Scientist: How does this 85-residue minibinder sit on its target, a peptidase C-terminal archaeal/bacterial domain-containing protein from Crocosphaera watsonii?

Target: MGVLDKISNGGYRPSHDPVVNSLRDDSYRNGSISLDSGESYAIIGVCDEDCHDLDLHLYDGNGHLVDSDTSSDDTPIVQVSPRWSGSFRVKVSMPGCSDSPCYYGIGVFSR

Starting design: EEEIEKIKKKVNERIQIVLGKYKEKKKEIRKELKKRGLSRETRKKYMVILLFRFLYENQKILIEFVKAKKLKKKIEEEEEEEEEE

Backbone model:
Amino acid sequence: MGVLDKISNGGYRPSHDPVVNSLRDDSYRNGSISLDSGESYAIIGVCDEDCHDLDLHLYDGNGHLVDSDTSSDDTPIVQVSPRWSGSFRVKVSMPGCSDSPCYYGIGVFSR
Amino acid sequence: EEEIEKIKKKVNERIQIVLGKYKEKKKEIRKELKKRGLSRETRKKYMVILLFRFLYENQKILIEFVKAKKLKKKIEEEEEEEEEE
Repeated sequence: MGVLDKISNGGYRPSHDPVVNSLRDDSYRNGSISLDSGESYAIIGVCDEDCHDLDLHLYDGNGHLVDSDTSSDDTPIVQVSPRWSGSFRVKVSMPGCSDSPCYYGIGVFSR
Repeated sequence: EEEIEKIKKKVNERIQIVLGKYKEKKKEIRKELKKRGLSRETRKKYMVILLFRFLYENQKILIEFVKAKKLKKKIEEEEEEEEEE
């Protein structure tokens, strides 16, 4: 019951079911996600104890790069406020996994 | 000029504090999972789930995390422009 109290005020709220999967070291996976215009999104990657570097690239429906986070860390975040609703492509890259495969998660938040 | 650099330094320090809070939580989760005697594969899956739970339950931290990443990217872009010459 306490979980429902998190819907309050002007903060980010979950907008999609989180994705949990795994990747081998030095590999990547593309996924698609439907986003709505009029919303602001933060797409956040997390990963397991053996993952030291995780990257995100976000592309619009025309293949243009919207945002990326290729910092040498395990907490990438990309953001978008779409001008039109549509399908976006999220590329998840695993350049730093010391005990392959590493689990990662993708969370999508809107406000 | 010196005041601008002090402001940039304080912003970077705040960014590192927020990212550090996330890293400390990850270390706590790792220790807890190891204590439970779970297989390595199971611990790796639970790490991901518990990190998302932490973010979902802590809106202030989530907002600060997003802000910190934005500021970090902006600072890196400014440094690249200054190094162009």

Colleague: Three helices meet the target. Binder Val48, Leu51, Phe52, Leu62 and Phe65 cover its strands, while lysines and arginines reach its acidic loops. All structures and binding effects here are a prediction model's presumably reasonable guesses, not measurements.

Scientist: What do Lys26Arg and Leu55Phe do in the first trial?

Colleague: Lys26 bonds to the target's Cys47 and Asp48 backbone and pairs with Asp74; Leu55 grazes target Ile44 and Val46. The pair is predicted to be neutral. Arginine preserves those bonds, and phenylalanine remains peripheral.

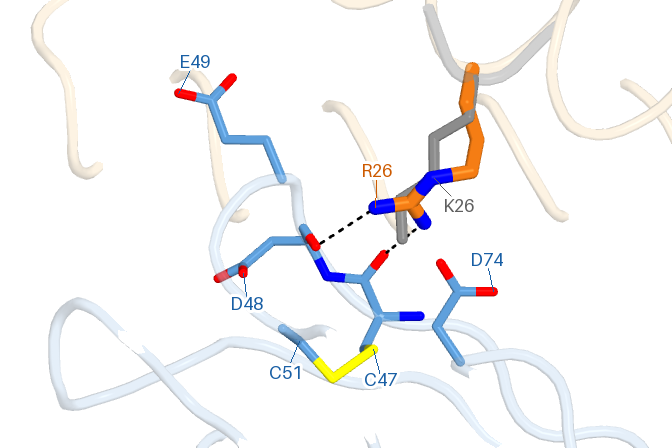
Lys26Arg near target Cys47, Asp48 and Asp74, with the old side chain gray, the new orange and the target blue. Each close-up shows one of several predicted models, with close polar atoms joined by dashes; a bond that most other predictions lack is treated as absent in the text.

Scientist: And Arg43Lys with Glu57Ala?

Colleague: Arg43 pairs with target Glu49, and Glu57 brushes target Lys6. The predicted effect is neutral. Neither replacement holds a steady contact, suggesting both interactions are dispensable.

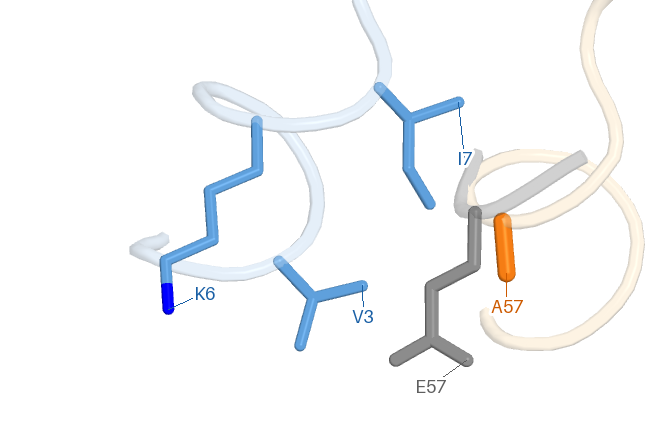
Glu57Ala near target Lys6.

Scientist: What about Arg30Phe and Lys70Arg?

Colleague: Arg30 rests on target Glu49, while Lys70 just reaches target Gln79. The prediction is neutral. Phe30 keeps the packing; Arg70 hydrogen-bonds to Gln79, perhaps offset by repulsion from target Arg111.

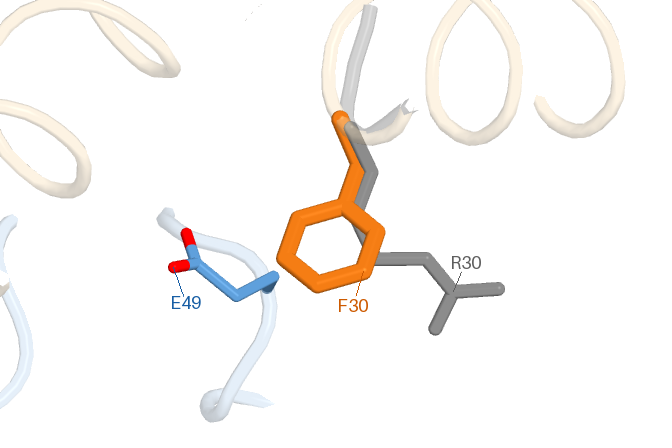
Arg30Phe beside target Glu49.

Scientist: How do Leu51Glu and Ile63Leu fare?

Colleague: Leu51 lies against target Val46, and Ile63 skims target Gly11 and Tyr12. This is predicted to be strongly deleterious, leaving no reliable binding arrangement. Burying a charge against valine is the likeliest cause.

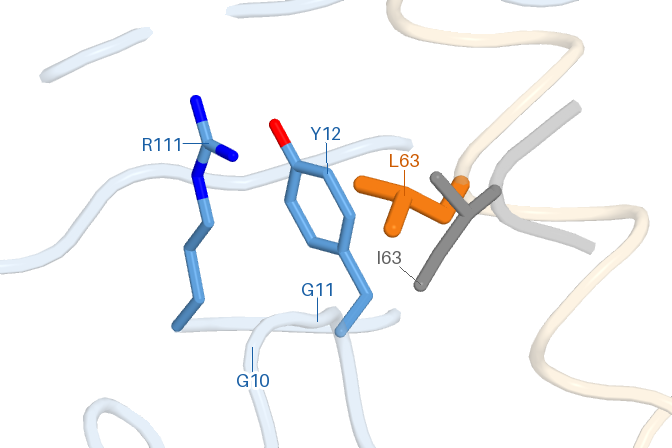
Ile63Leu near target Gly11 and Tyr12.

Scientist: And Leu19Lys with Arg40Glu?

Colleague: Leu19 grazes target Thr75; Arg40 forms salt bridges with target Glu49, Asp50 and Asp99. Together they are predicted to be neutral. Glu40 faces like charges, but a new bridge from Lys19 to target Asp73 may compensate.

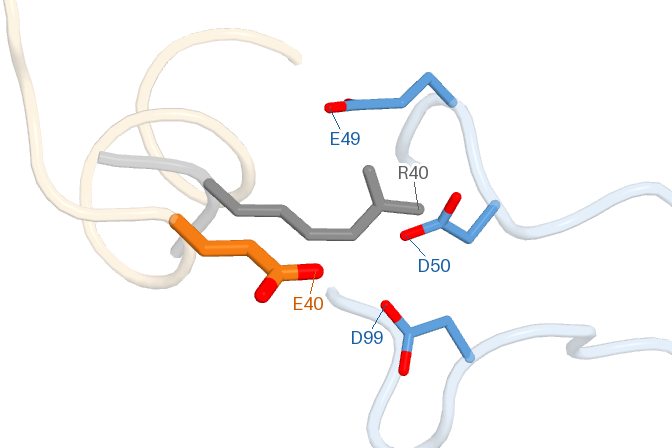
Arg40Glu near target Glu49, Asp50 and Asp99.

Scientist: What happens with Lys44Arg and Phe65Asn?

Colleague: Lys44 bridges target Asp48 and Asp50, lies on Tyr103 and bonds to loop backbone. Phe65 covers target Thr75 and Ile77. The trial is predicted to be deleterious. Arg44 retains the polar bonds but leaves Tyr103, and Asn65 hardly reaches Ile77, so lost packing probably matters.

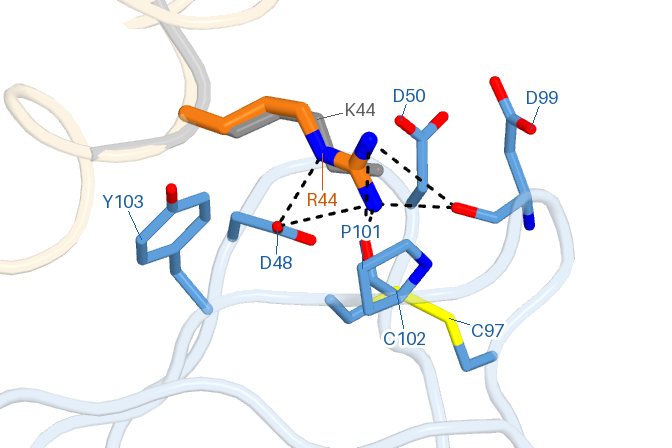
Lys44Arg among target Asp48, Asp50 and Tyr103.

Scientist: And Ile63Leu with Phe65Pro?

Colleague: Ile63 sits at the edge by target Tyr12, and Phe65 on target Thr75 and Ile77. The prediction is strongly deleterious, with no dependable complex. Proline probably disrupts the third helix, though Ile63Leu is never tested alone and could contribute.

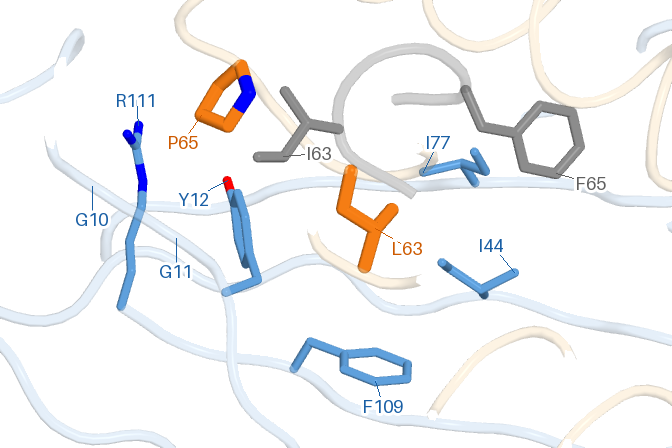
Ile63Leu and Phe65Pro near target Tyr12, Ile44 and Ile77.

Scientist: What of Arg30Leu and Lys70Glu?

Colleague: Arg30 leans on target Glu49, and Lys70 brushes target Gln79. These are predicted to be neutral. Leu30 maintains the contact and Glu70 hydrogen-bonds to Gln79, so neither position seems to need positive charge.

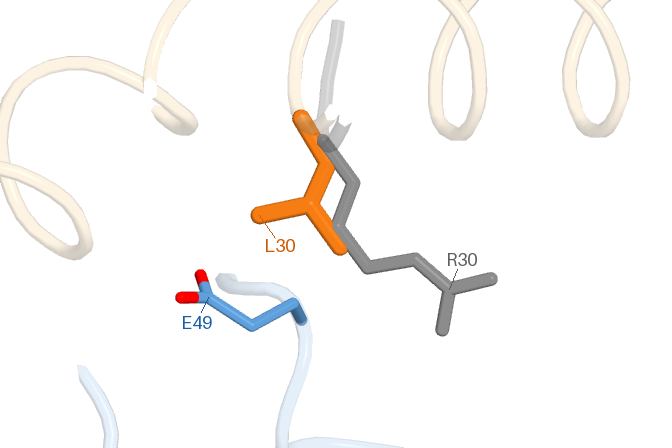
Arg30Leu beside target Glu49.

Scientist: How about Val48Leu with Lys69Ala?

Colleague: Val48 nestles among target Val20, Cys47, Asp48, Tyr103 and Tyr104. Lys69 bridges target Asp69 and Asp73, bonds to Thr75's backbone and touches Ile77. The pair is predicted to be strongly deleterious. Ala69 keeps only the Ile77 contact, while Leu48 trades target Val20 and Asp48 for Val46, which binder Leu51 no longer touches. Lost polar bonds and altered packing may both contribute.

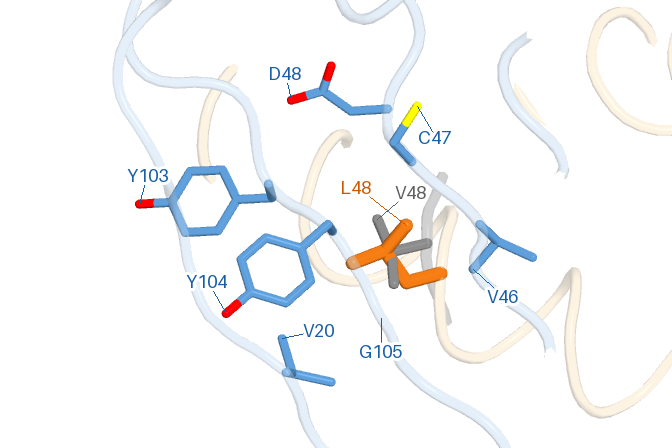
Val48Leu among target Val20, Val46 and Tyr103.

Scientist: And Met47Asp with Phe52His?

Colleague: Met47 contacts target Asp48; Phe52 spreads over target Pro18, Val46 and Gly105 through Gly107. The predicted effect is strongly deleterious, and no trustworthy placement emerges. Aspartate likely repels Asp48, while histidine may be too polar for the patch beneath it.

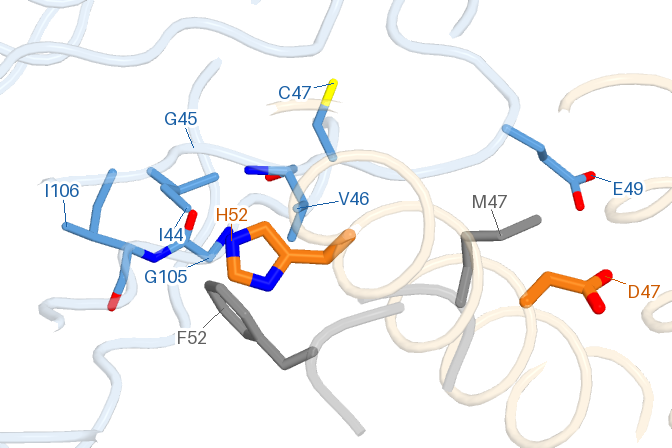
Met47Asp and Phe52His laid onto the parent's pose, near target Val46, Glu49 and Gly105.

Scientist: What do Leu19Ser and Arg30Lys do?

Colleague: Leu19 skims target Thr75, and Arg30 meets target Glu49. They are predicted to be neutral. Ser19 makes no lasting contact, while Lys30 still rests on Glu49, which apparently accepts varied neighbors.

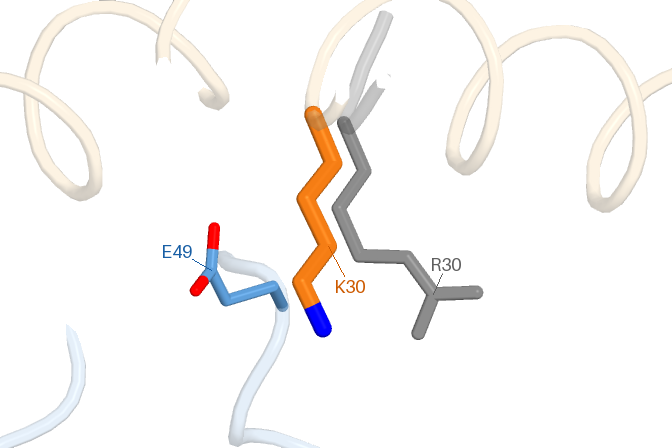
Arg30Lys beside target Glu49.

Scientist: And Tyr22Arg with Glu57Gln?

Colleague: Tyr22 sits on target Thr75, and Glu57 grazes target Lys6. This is predicted to be deleterious. Arg22 gains bonds to target Asp74 and Thr75, while Gln57 loses contact. The contacts don't explain the decline, though earlier tolerance of Glu57Ala points toward the missing ring.

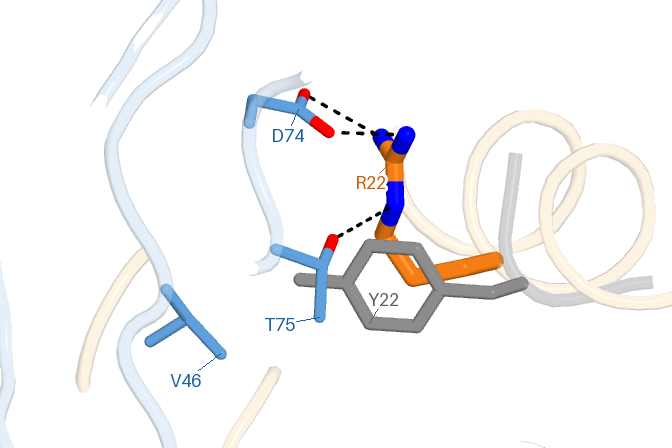
Tyr22Arg near target Val46, Asp74 and Thr75.

Scientist: What about Lys23Gln and Val48Ile?

Colleague: Lys23 has no stable partner; Val48 occupies the site by target Val20 and Tyr103. The pair is predicted to be beneficial, and both enter the parent sequence. Gln23 hydrogen-bonds to target Asp74. Ile48 reaches target Val46 while, unlike leucine, keeping Val20, perhaps because it branches like valine. Either substitution could supply the gain.

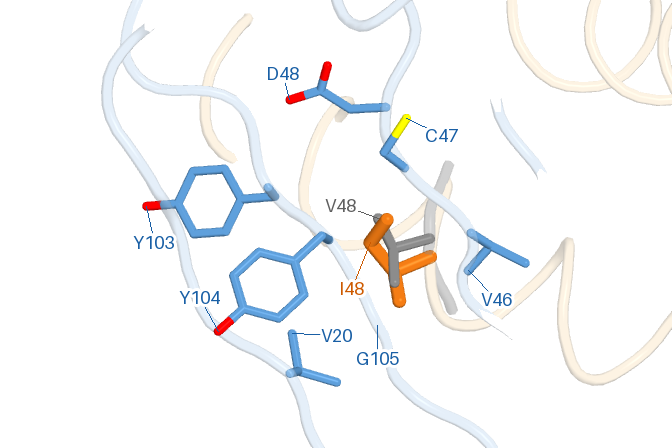
Val48Ile among target Val20, Val46 and Tyr103.

Scientist: And Lys44Asn with Phe52Met?

Colleague: Lys44 links the target's Asp48 and Asp50 with its Asp99 and Pro101 backbone; Phe52 covers the strand around target Gly105. The prediction is deleterious. Asn44 hydrogen-bonds to Asp48 and Asp50 but loses the salt bridges and backbone bonds, and Met52 touches only target Val46 and Gly105. Both losses plausibly count.

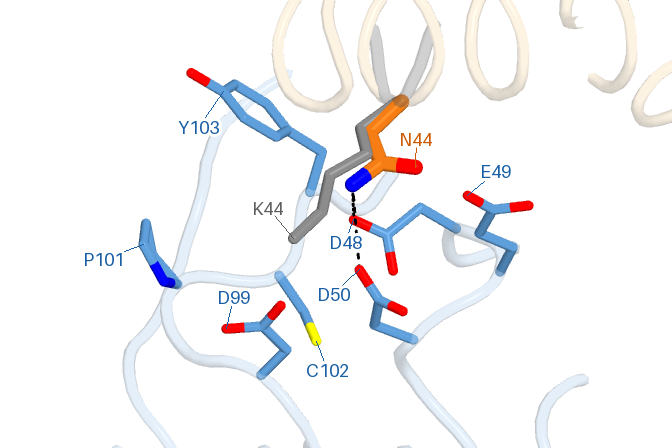
Lys44Asn among target Asp48, Asp50 and Tyr103.

Scientist: How do Tyr22Phe and Arg40Lys fare?

Colleague: In this parent, Tyr22 touches target Val46 and Thr75, and Arg40 bridges target Asp50 and Asp99. The trial is predicted to be beneficial, so both join the parent sequence. Phe22 stays on Thr75, Lys40 keeps both bridges, and binder Val66 now reaches target Ala42. These small shifts offer no clear explanation.

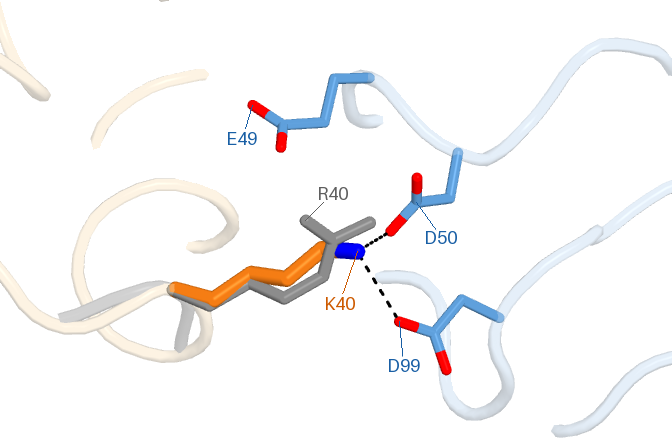
Arg40Lys near target Asp50 and Asp99.

Scientist: What happens with Lys26Leu and Lys44His?

Colleague: Both lysines engage the loop around target Asp48, and Lys26 also pairs with target Asp74. Replacing them is predicted to be strongly deleterious. Leu26 disengages, while His44 keeps target Asp48 and Tyr103 without salt bridges. This acidic region probably needs long, positive side chains.

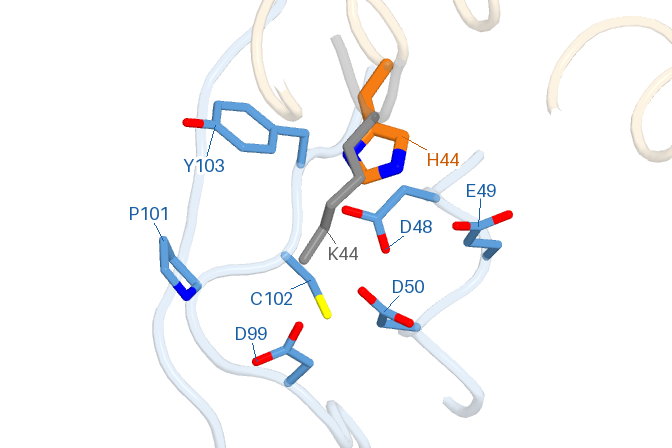
Lys44His among target Asp48, Asp50 and Tyr103.

Scientist: And Lys45Ile with Leu62Met?

Colleague: Lys45 rests on target Tyr103, and Leu62 on target Ile44 and Phe109. The predicted effect is neutral, so the parent sequence stands. Both replacements preserve that packing, and Met62 adds target Tyr12 to no apparent advantage.

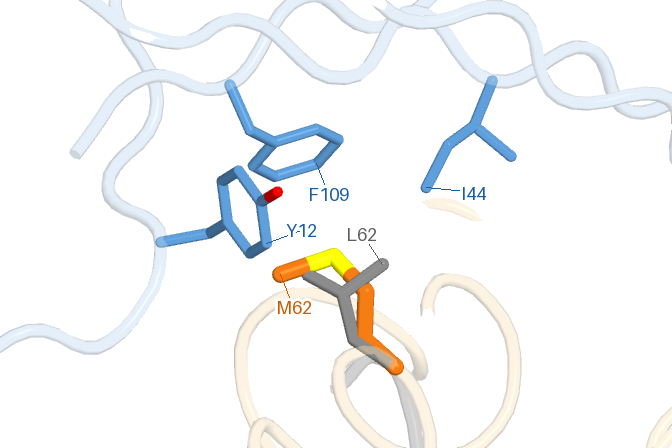
Leu62Met near target Tyr12, Ile44 and Phe109.

Scientist: Which design is best overall?

Colleague: The predictions favor the one carrying Tyr22Phe, Lys23Gln, Arg40Lys and Val48Ile: EEEIEKIKKKVNERIQIVLGKFQEKKKEIRKELKKRGLSKETRKKYMIILLFRFLYENQKILIEFVKAKKLKKKIEEEEEEEEEE

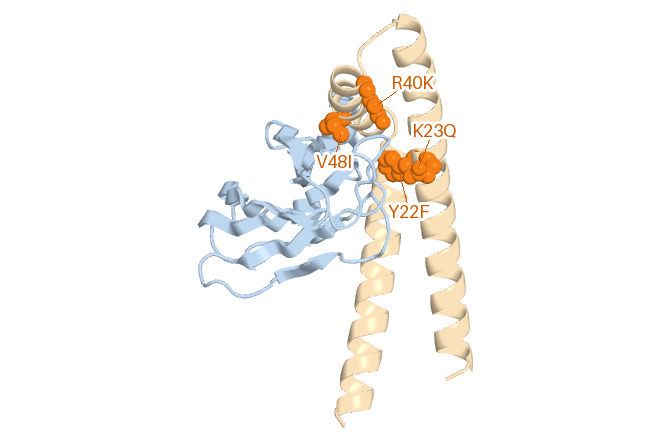
The final complex, with the target pale blue, the binder pale orange and substituted side chains as orange spheres.

Scientist: So what does this target want from a binder?

Colleague: The predictions favor a nonpolar center bordered by positive charge, though paired substitutions blur individual roles. On the binder, that means beta-branched Ile48, nonpolar Leu51 and aromatic rings at 22, 52 and 65, with Lys26, Lys44 and Lys69 reaching the target's acids and backbone. Gln23 and Lys40 suit the acidic rim, while positions 19, 30, 57 and 70 appear permissive. The predictions discourage acids at 47 or 51, smaller or polar replacements for the central rings, proline within the third helix, and removing the charge from those three anchoring lysines.